# Reading a minibinder's interface with FadM

The target, the bacterial long-chain acyl-CoA thioesterase FadM: MKHVIQLTVRPYECDSYGHVNHAVYVNYLEHARMQFLHAVGFDYKGLIAAGFFTVIARLELAYRQPAYADDELTIETEAGEPRRVGGAFQQVIRRGEDVIAEATVHWCVVNAKGRPTRPPAGFDLRGLLK

The starting minibinder, 66 residues long: SLLAARGVRIKNPDYSVDVLVVFSAYSEAFLARLDAERIRRAVAAVFRAQNGSDDVPVTIRFRRLQ

Predicted structure:
């Protein structure tokens, strides 16, 4: 399942040369993943209330071209096959047909002490992605 | 980040964050002015906020395709 969101780059997200700050792309990617989880019905608020959290343990982020203020970007998100403790997302940021950035995001579930752990029943993406 | 907005903080986490940043199709002039350490600090700060932990170790490596 591919999920797509759109946003417009705001000037304060850019450096003095007009390029989107590199760290801002990480925020764009997070926003898109949260929208993906909402679209598939993942109860993220319920997970947090139960004392479990999704965290990013590995990011592979490829910058292909800069983005600029007022650019219209799309962010495509696909889930890889979820594992017992975590999973991966593949994400692409585009301006029209141009690829701006690509990412593989490896996430896992941790408990309140920050220890990787299996999520409680009902919070497993494997059942939601069918 | 939703974790930061909720005030969630995880102390002394039992994991670390590994980030690989790859640059391609950028001009030499652009690459020559990159401040890798500034990018590293900014990305690390964003990850710590997203993961709800000021203590999580973050390692960031950079590569150029070519």

The site centers on a target strand running through A57 to Y63, which pairs with the binder's first strand by backbone hydrogen bonds. The binder's second helix lies against the target helix carrying H22, A23, V26, N27 and E30, while its N-terminal loop reaches target I48, F53, G114 and R115.

Every structure and every change in binding here is computed, and none is measured. Each mutant is made from the current lead, the best design so far, and compared with it.

## V46R

What happens when a valine in the binder's second helix becomes arginine?

Result: V46R is disfavored by the calculation and is set aside. The valine rests against target V26, whereas the mutant cannot be placed reliably enough to read its contacts. A long, charged side chain plausibly suits this nonpolar spot poorly.

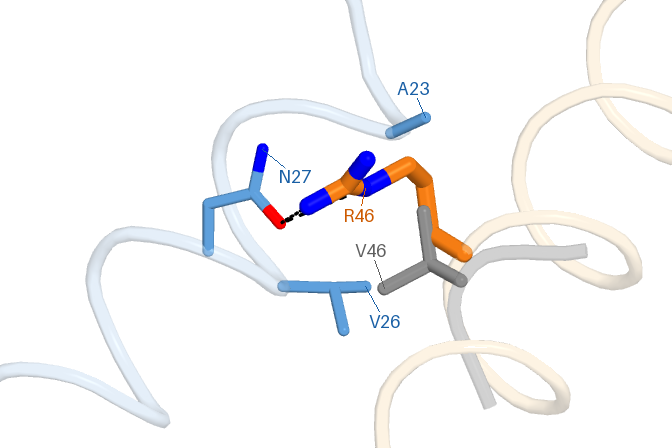
V46R beside target A23, V26 and N27, with the old side chain gray, the new one orange and target residues blue. Throughout, dashed lines are the polar contacts of just the one model drawn; the text counts only contacts that most of the models share.

## D14Q

How does the binder respond when loop residue D14 trades its charge for an amide?

Result: Predicted binding is about the same with D14Q, so the lead stands. Glutamine gives up the salt bridge to target R115, but still touches that residue and keeps the backbone hydrogen bond with target G114. The charge pair appears to contribute little.

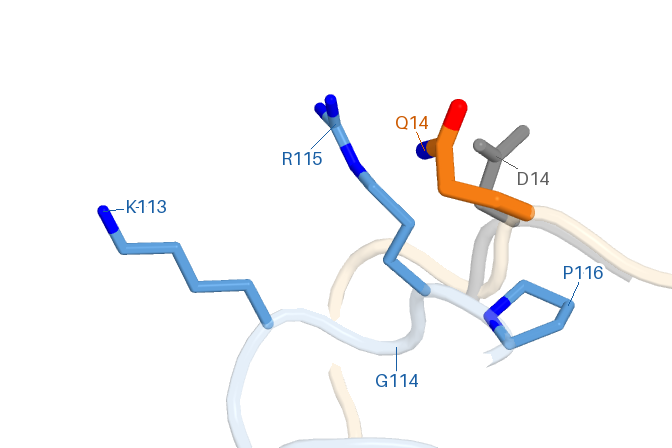
D14Q with target K113, G114, R115 and P116.

## F47L

What if leucine replaces the aromatic ring at binder position 47, in the second helix?

Result: F47L outperforms the start by a wide margin in silico and becomes the current lead. Phenylalanine touches target V26, I56 and L59, and leucine keeps V26 and L59. Binder V17 and N51 now meet target I56, while binder Q50 loses its hydrogen bond to target E30. The smaller hydrophobic side chain may let its neighbors settle more comfortably against the target.

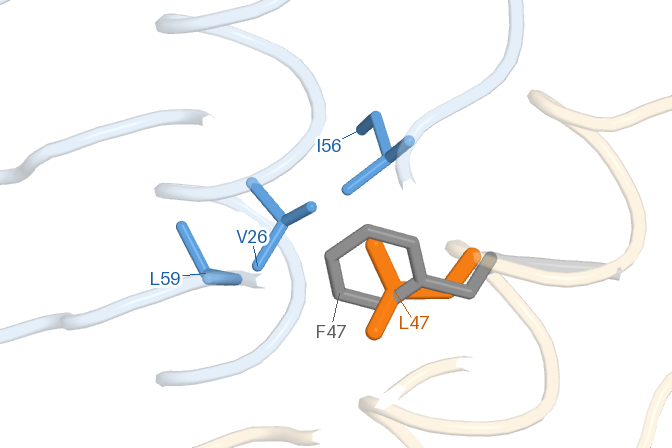
F47L among target V26, I56 and L59.

## V22D

What does aspartate do in place of V22, on the binder's pairing strand?

Result: Predicted binding is much stronger with V22D, and the current lead is now F47L/V22D. Either residue forms backbone hydrogen bonds with target L61 and Y63 and touches A62. Elsewhere, binder A25, F30 and L34 gain contacts with target R64, P66 and H22 respectively, while binder S24 loses its hydrogen bonds to target Y63 and R64. The unchanged local contacts do not explain the gain. Attraction to nearby target R64 may help, although no salt bridge appears.

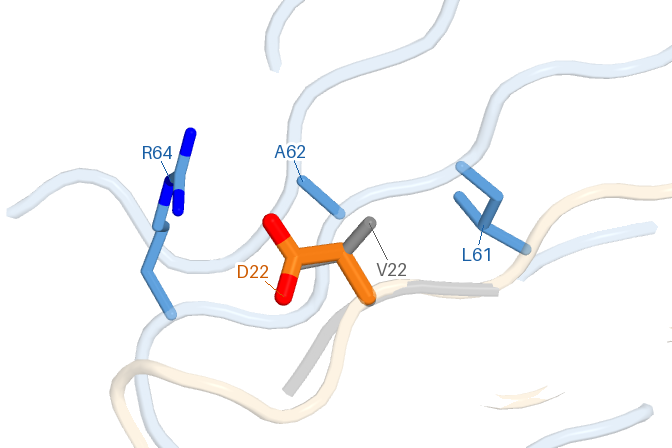
V22D alongside target L61, A62 and R64.

## F23H

Just past that strand, how does histidine compare with binder F23?

Result: By the model, F23H is far less likely to bind, and it is dropped. Phenylalanine lies against target H22 and Y63, but histidine finds no lasting partner. The binder shifts, gaining a salt bridge from its D18 to target R58 but losing loop contacts with target I48, F53 and G114. The larger, less polar ring seems to help hold the binder in position.

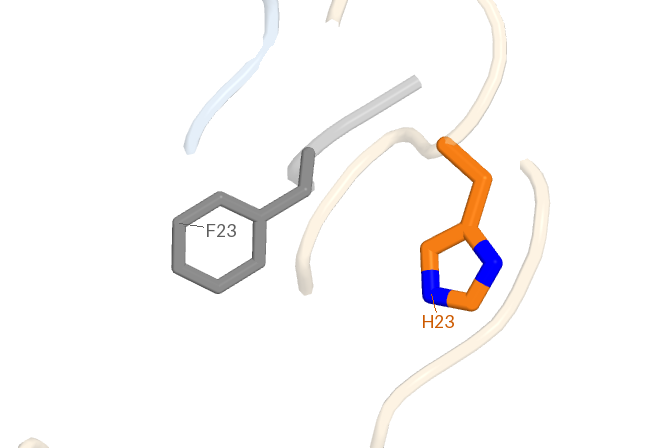
F23H with the old binder laid onto the new pose and no target residue near enough to draw.

## D14A

What follows from trimming binder D14 to alanine?

Result: D14A performs about as well as the lead in silico and is not adopted. In this lead, aspartate already lacks its salt bridge. Alanine preserves both the backbone bond to target G114 and the contact with target R115. Together with D14Q, this suggests that the position works mainly through its backbone.

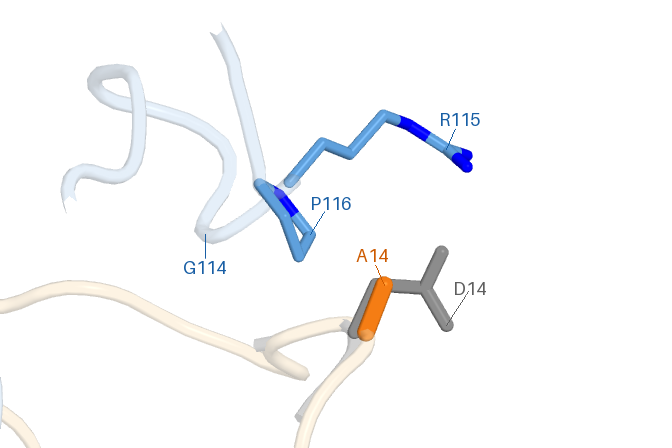
D14A next to target G114, R115 and P116.

## Q50F

How does phenylalanine fare in place of Q50, in the binder's second helix?

Result: The calculation strongly disfavors Q50F, so glutamine stays. Glutamine hydrogen-bonds to target N27 and the backbone of target V26. The ring touches target V26, N27, E30 and I56 but can make neither bond, and binder L47 loses contact with target V26. Broader contact apparently does not make up for a well-placed amide.

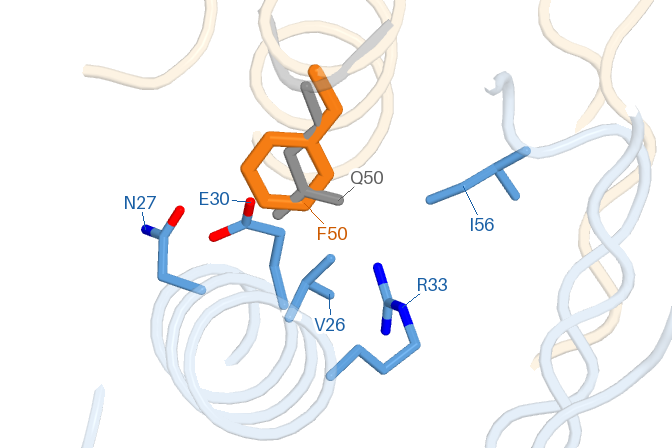
Q50F facing target V26, N27, E30, R33 and I56.

## V21W

What happens when V21, on the binder's pairing strand, grows into tryptophan?

Result: Predicted binding is far weaker for V21W, and the lead is unchanged. Like valine, tryptophan touches target Y63, but the binder moves. Its K11 picks up target G114 and R115, while its L2, L3 and I10 lose target Y44, I48 and F53 respectively. The indole is probably too bulky for the original arrangement.

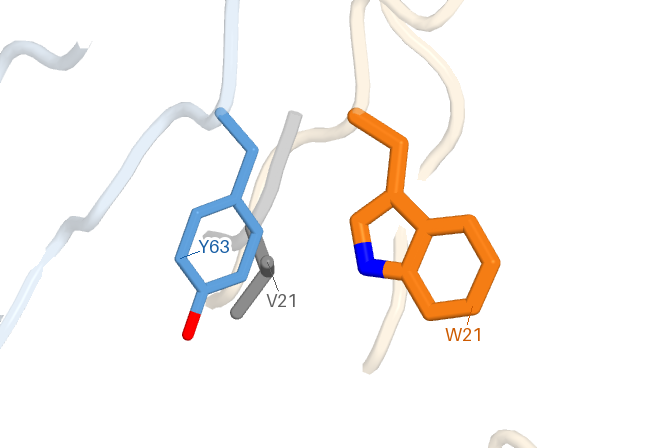
V21W near target Y63, with the old binder superimposed on the new pose.

## F30E

In the binder's first helix, what comes of exchanging F30 for glutamate?

Result: F30E is neither favored nor disfavored by the calculation and is not carried forward. Phenylalanine contacts target H19 and P66, whereas glutamate only grazes P66. Binder L34 also leaves target H22, and binder Q50 loses its bond to target N27. Tolerance of such different chemistry suggests that these contacts are secondary.

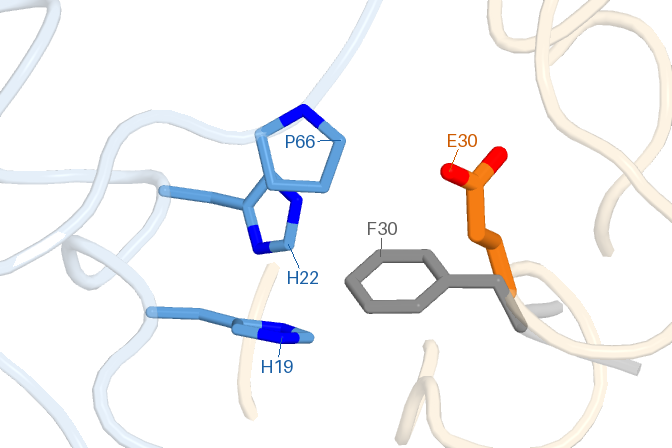
F30E with target H19, H22 and P66.

## I10L

How does the binder's N-terminal loop respond when I10 becomes its isomer, leucine?

Result: I10L underperforms badly in silico, and isoleucine is retained. Both residues touch target F53, so the contacts do not explain the drop. Isoleucine branches closer to the backbone, which might matter for the shape of the loop or its precise fit.

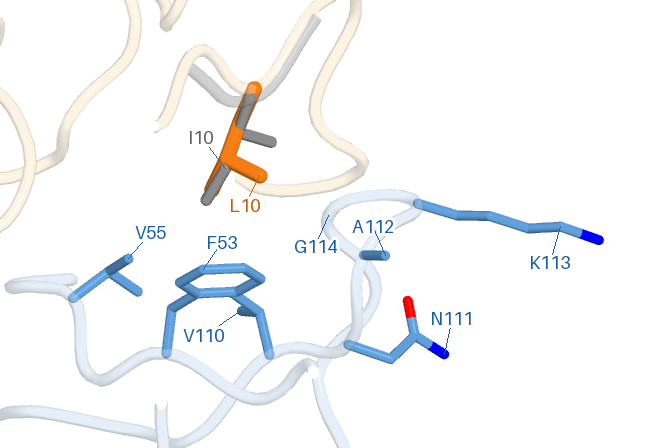
I10L near target F53, V55 and the stretch from V110 to G114.

## N51Y

What does tyrosine do in place of N51, at the end of the binder's second helix?

Result: N51Y is less likely to bind, by the model, and is left behind. Tyrosine keeps the contacts with target V55 and I56, including a hydrogen bond to the I56 backbone. Binder D14 regains its salt bridge, but binder L47 loses target L59, and the loop loosens at target I48 and F53. The cost may lie in making room for the ring.

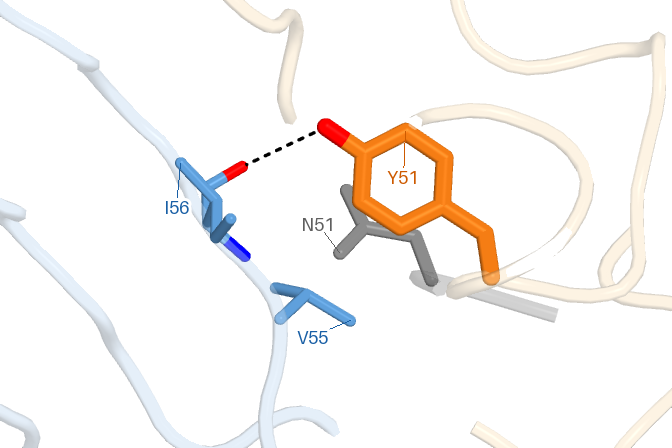
N51Y against target V55 and I56.

## N51F

And what does phenylalanine do at the same binder position?

Result: Predicted binding is weaker with N51F, so asparagine remains. The ring touches target I56 but loses the hydrogen bond and the contact with target V55. Since tyrosine keeps that bond and also falls behind, bulk is the likelier shared problem: in both mutants, binder L47 parts from target L59.

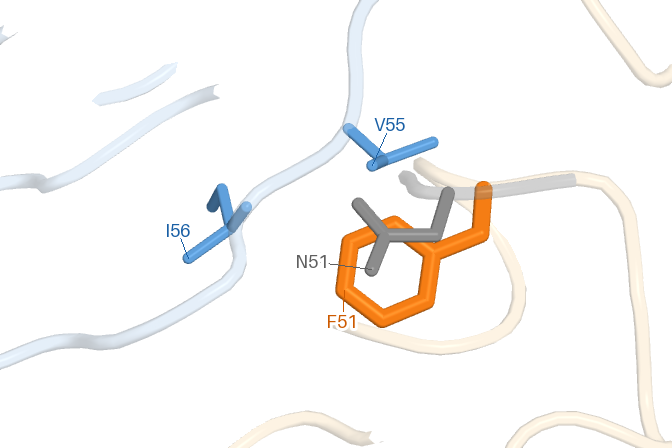
N51F against target V55 and I56.

## Q50R

Binder Q50 sits beside target E30, so what happens with arginine there?

Result: Q50R falls far short of the lead in silico and is discarded. Arginine forms a salt bridge with target E30 but gives up the hydrogen bonds to target N27 and the V26 backbone. As in Q50F, binder L47 also loses target V26. The N27 bond disappears harmlessly in F30E, so the losses at V26 are the better suspects.

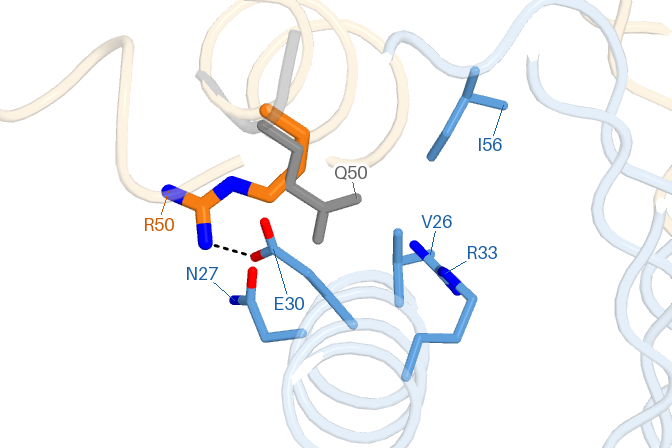
Q50R facing target V26, N27, E30, R33 and I56.

## F30M

How does a flexible methionine compare with the ring of binder F30?

Result: The model finds F30M about as likely to bind as the lead, which stays in place. Methionine keeps target P66 and lets go of H19, and binder L34 loses target H22. As with glutamate, the aromatic ring appears dispensable.

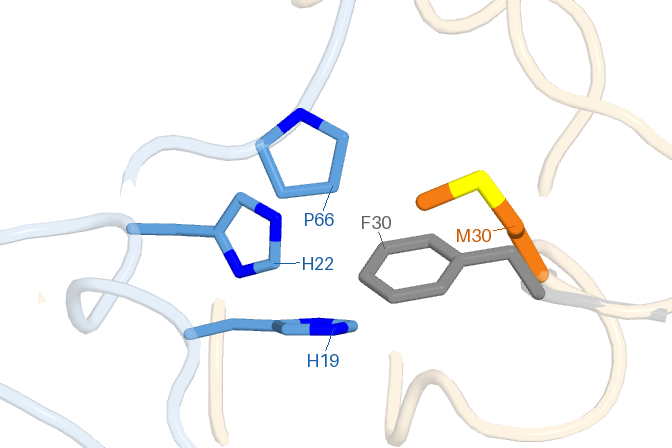
F30M with target H19, H22 and P66.

## V43G

What if V43, within the binder's second helix, becomes glycine?

Result: V43G is heavily disfavored by the calculation and goes no further. Valine sits against target A23, which glycine scarcely reaches. Binder Y26 also loses a hydrogen bond to target H22, although binder D14 recovers its salt bridge. Glycine removes nonpolar surface and tends to destabilize helices, and either effect could contribute.

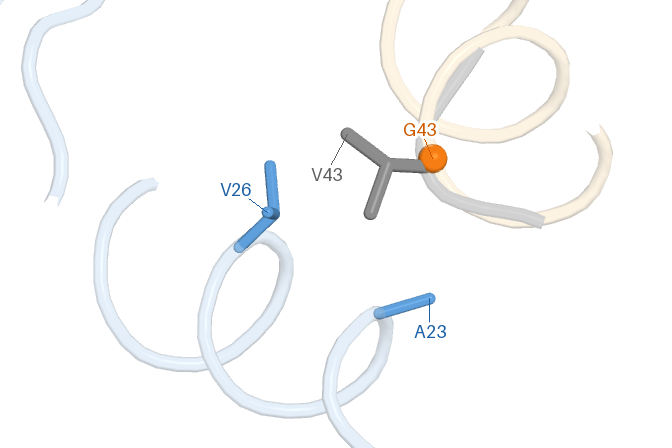
V43G opposite target A23 and V26.

## V21L

Back on the pairing strand, what does leucine do in place of binder V21?

Result: V21L is favored by the calculation, making F47L/V22D/V21L the current lead. Leucine keeps target Y63 and also reaches target L61. Binder L47 gains target I56, while binder Q50 loses its bond to target N27. A modest extension seems to fill the available space without the displacement seen with tryptophan.

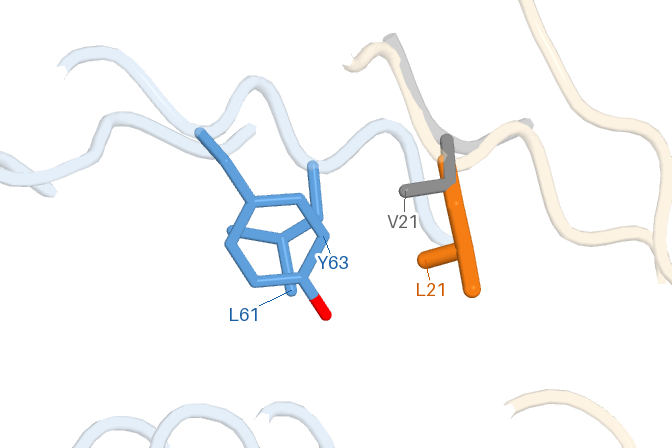
V21L beside target L61 and Y63.

## L3A

Near the binder's N-terminus, what follows from shortening L3 to alanine?

Result: L3A underperforms in silico, so leucine is kept. Leucine nestles against target Y44, I48 and F53, whereas alanine makes no persistent contact. Gains elsewhere, including binder L20 against target E60, apparently do not compensate for leaving this hydrophobic patch.

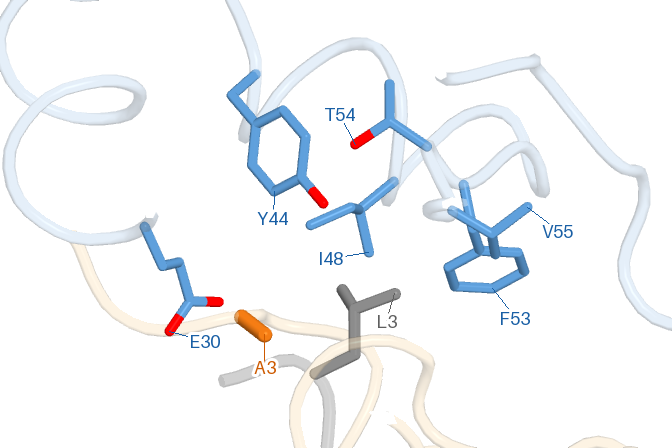
L3A with target residues including Y44, I48 and F53.

## N12G

What happens when binder loop residue N12 becomes glycine?

Result: Predicted binding is essentially unchanged by N12G, and the lead holds. Asparagine's backbone hydrogen bond to target R115 gives way to a faint brush with target K113. That bond seems to carry little weight.

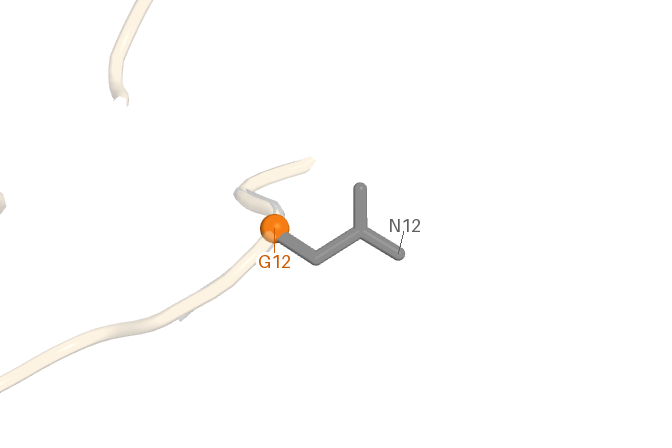
N12G, with no target residue close enough to be shown.

## The overall best: V21L/V22D/F47L

The best design in the series carries V21L/V22D/F47L. Its predicted binding is far stronger than that of the start, and its interface is modelled with confidence.

Its sequence: SLLAARGVRIKNPDYSVDVLLDFSAYSEAFLARLDAERIRRAVAAVLRAQNGSDDVPVTIRFRRLQ

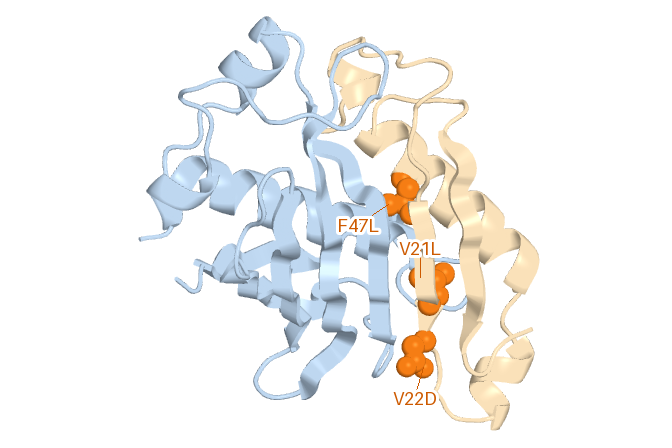
The whole final complex, with the target pale blue, the binder pale orange and the V21L/V22D/F47L side chains as orange spheres.

## What does FadM want from a binder?

The predictions favor a binder strand that pairs with the target backbone from A57 to Y63, surrounded by hydrophobic side chains of carefully matched size. Leucine is preferred at binder position 21, against target L61 and Y63, and at position 47, against target V26, I56 and L59. Aspartate is preferred to valine at binder position 22, for reasons the contacts leave open.

Around that core, the model favors keeping binder F23 against target H22 and Y63, binder V43 and V46 against the target helix, and binder L3 and I10 on the patch around target F53. It prefers amides at binder positions 50 and 51, where they hydrogen-bond to the backbone of target V26 and I56. Binder positions 12, 14 and 30 tolerate the replacements tried.

In the binder, the predictions argue against tryptophan at 21, histidine at 23, aromatic rings at 47, 50 or 51, arginine at 46 or 50, shortened side chains at 3 or 43, and even leucine at 10. An added salt bridge or a broader contact is no assurance of stronger predicted binding, since close fit and well-placed hydrogen bonds appear to matter more.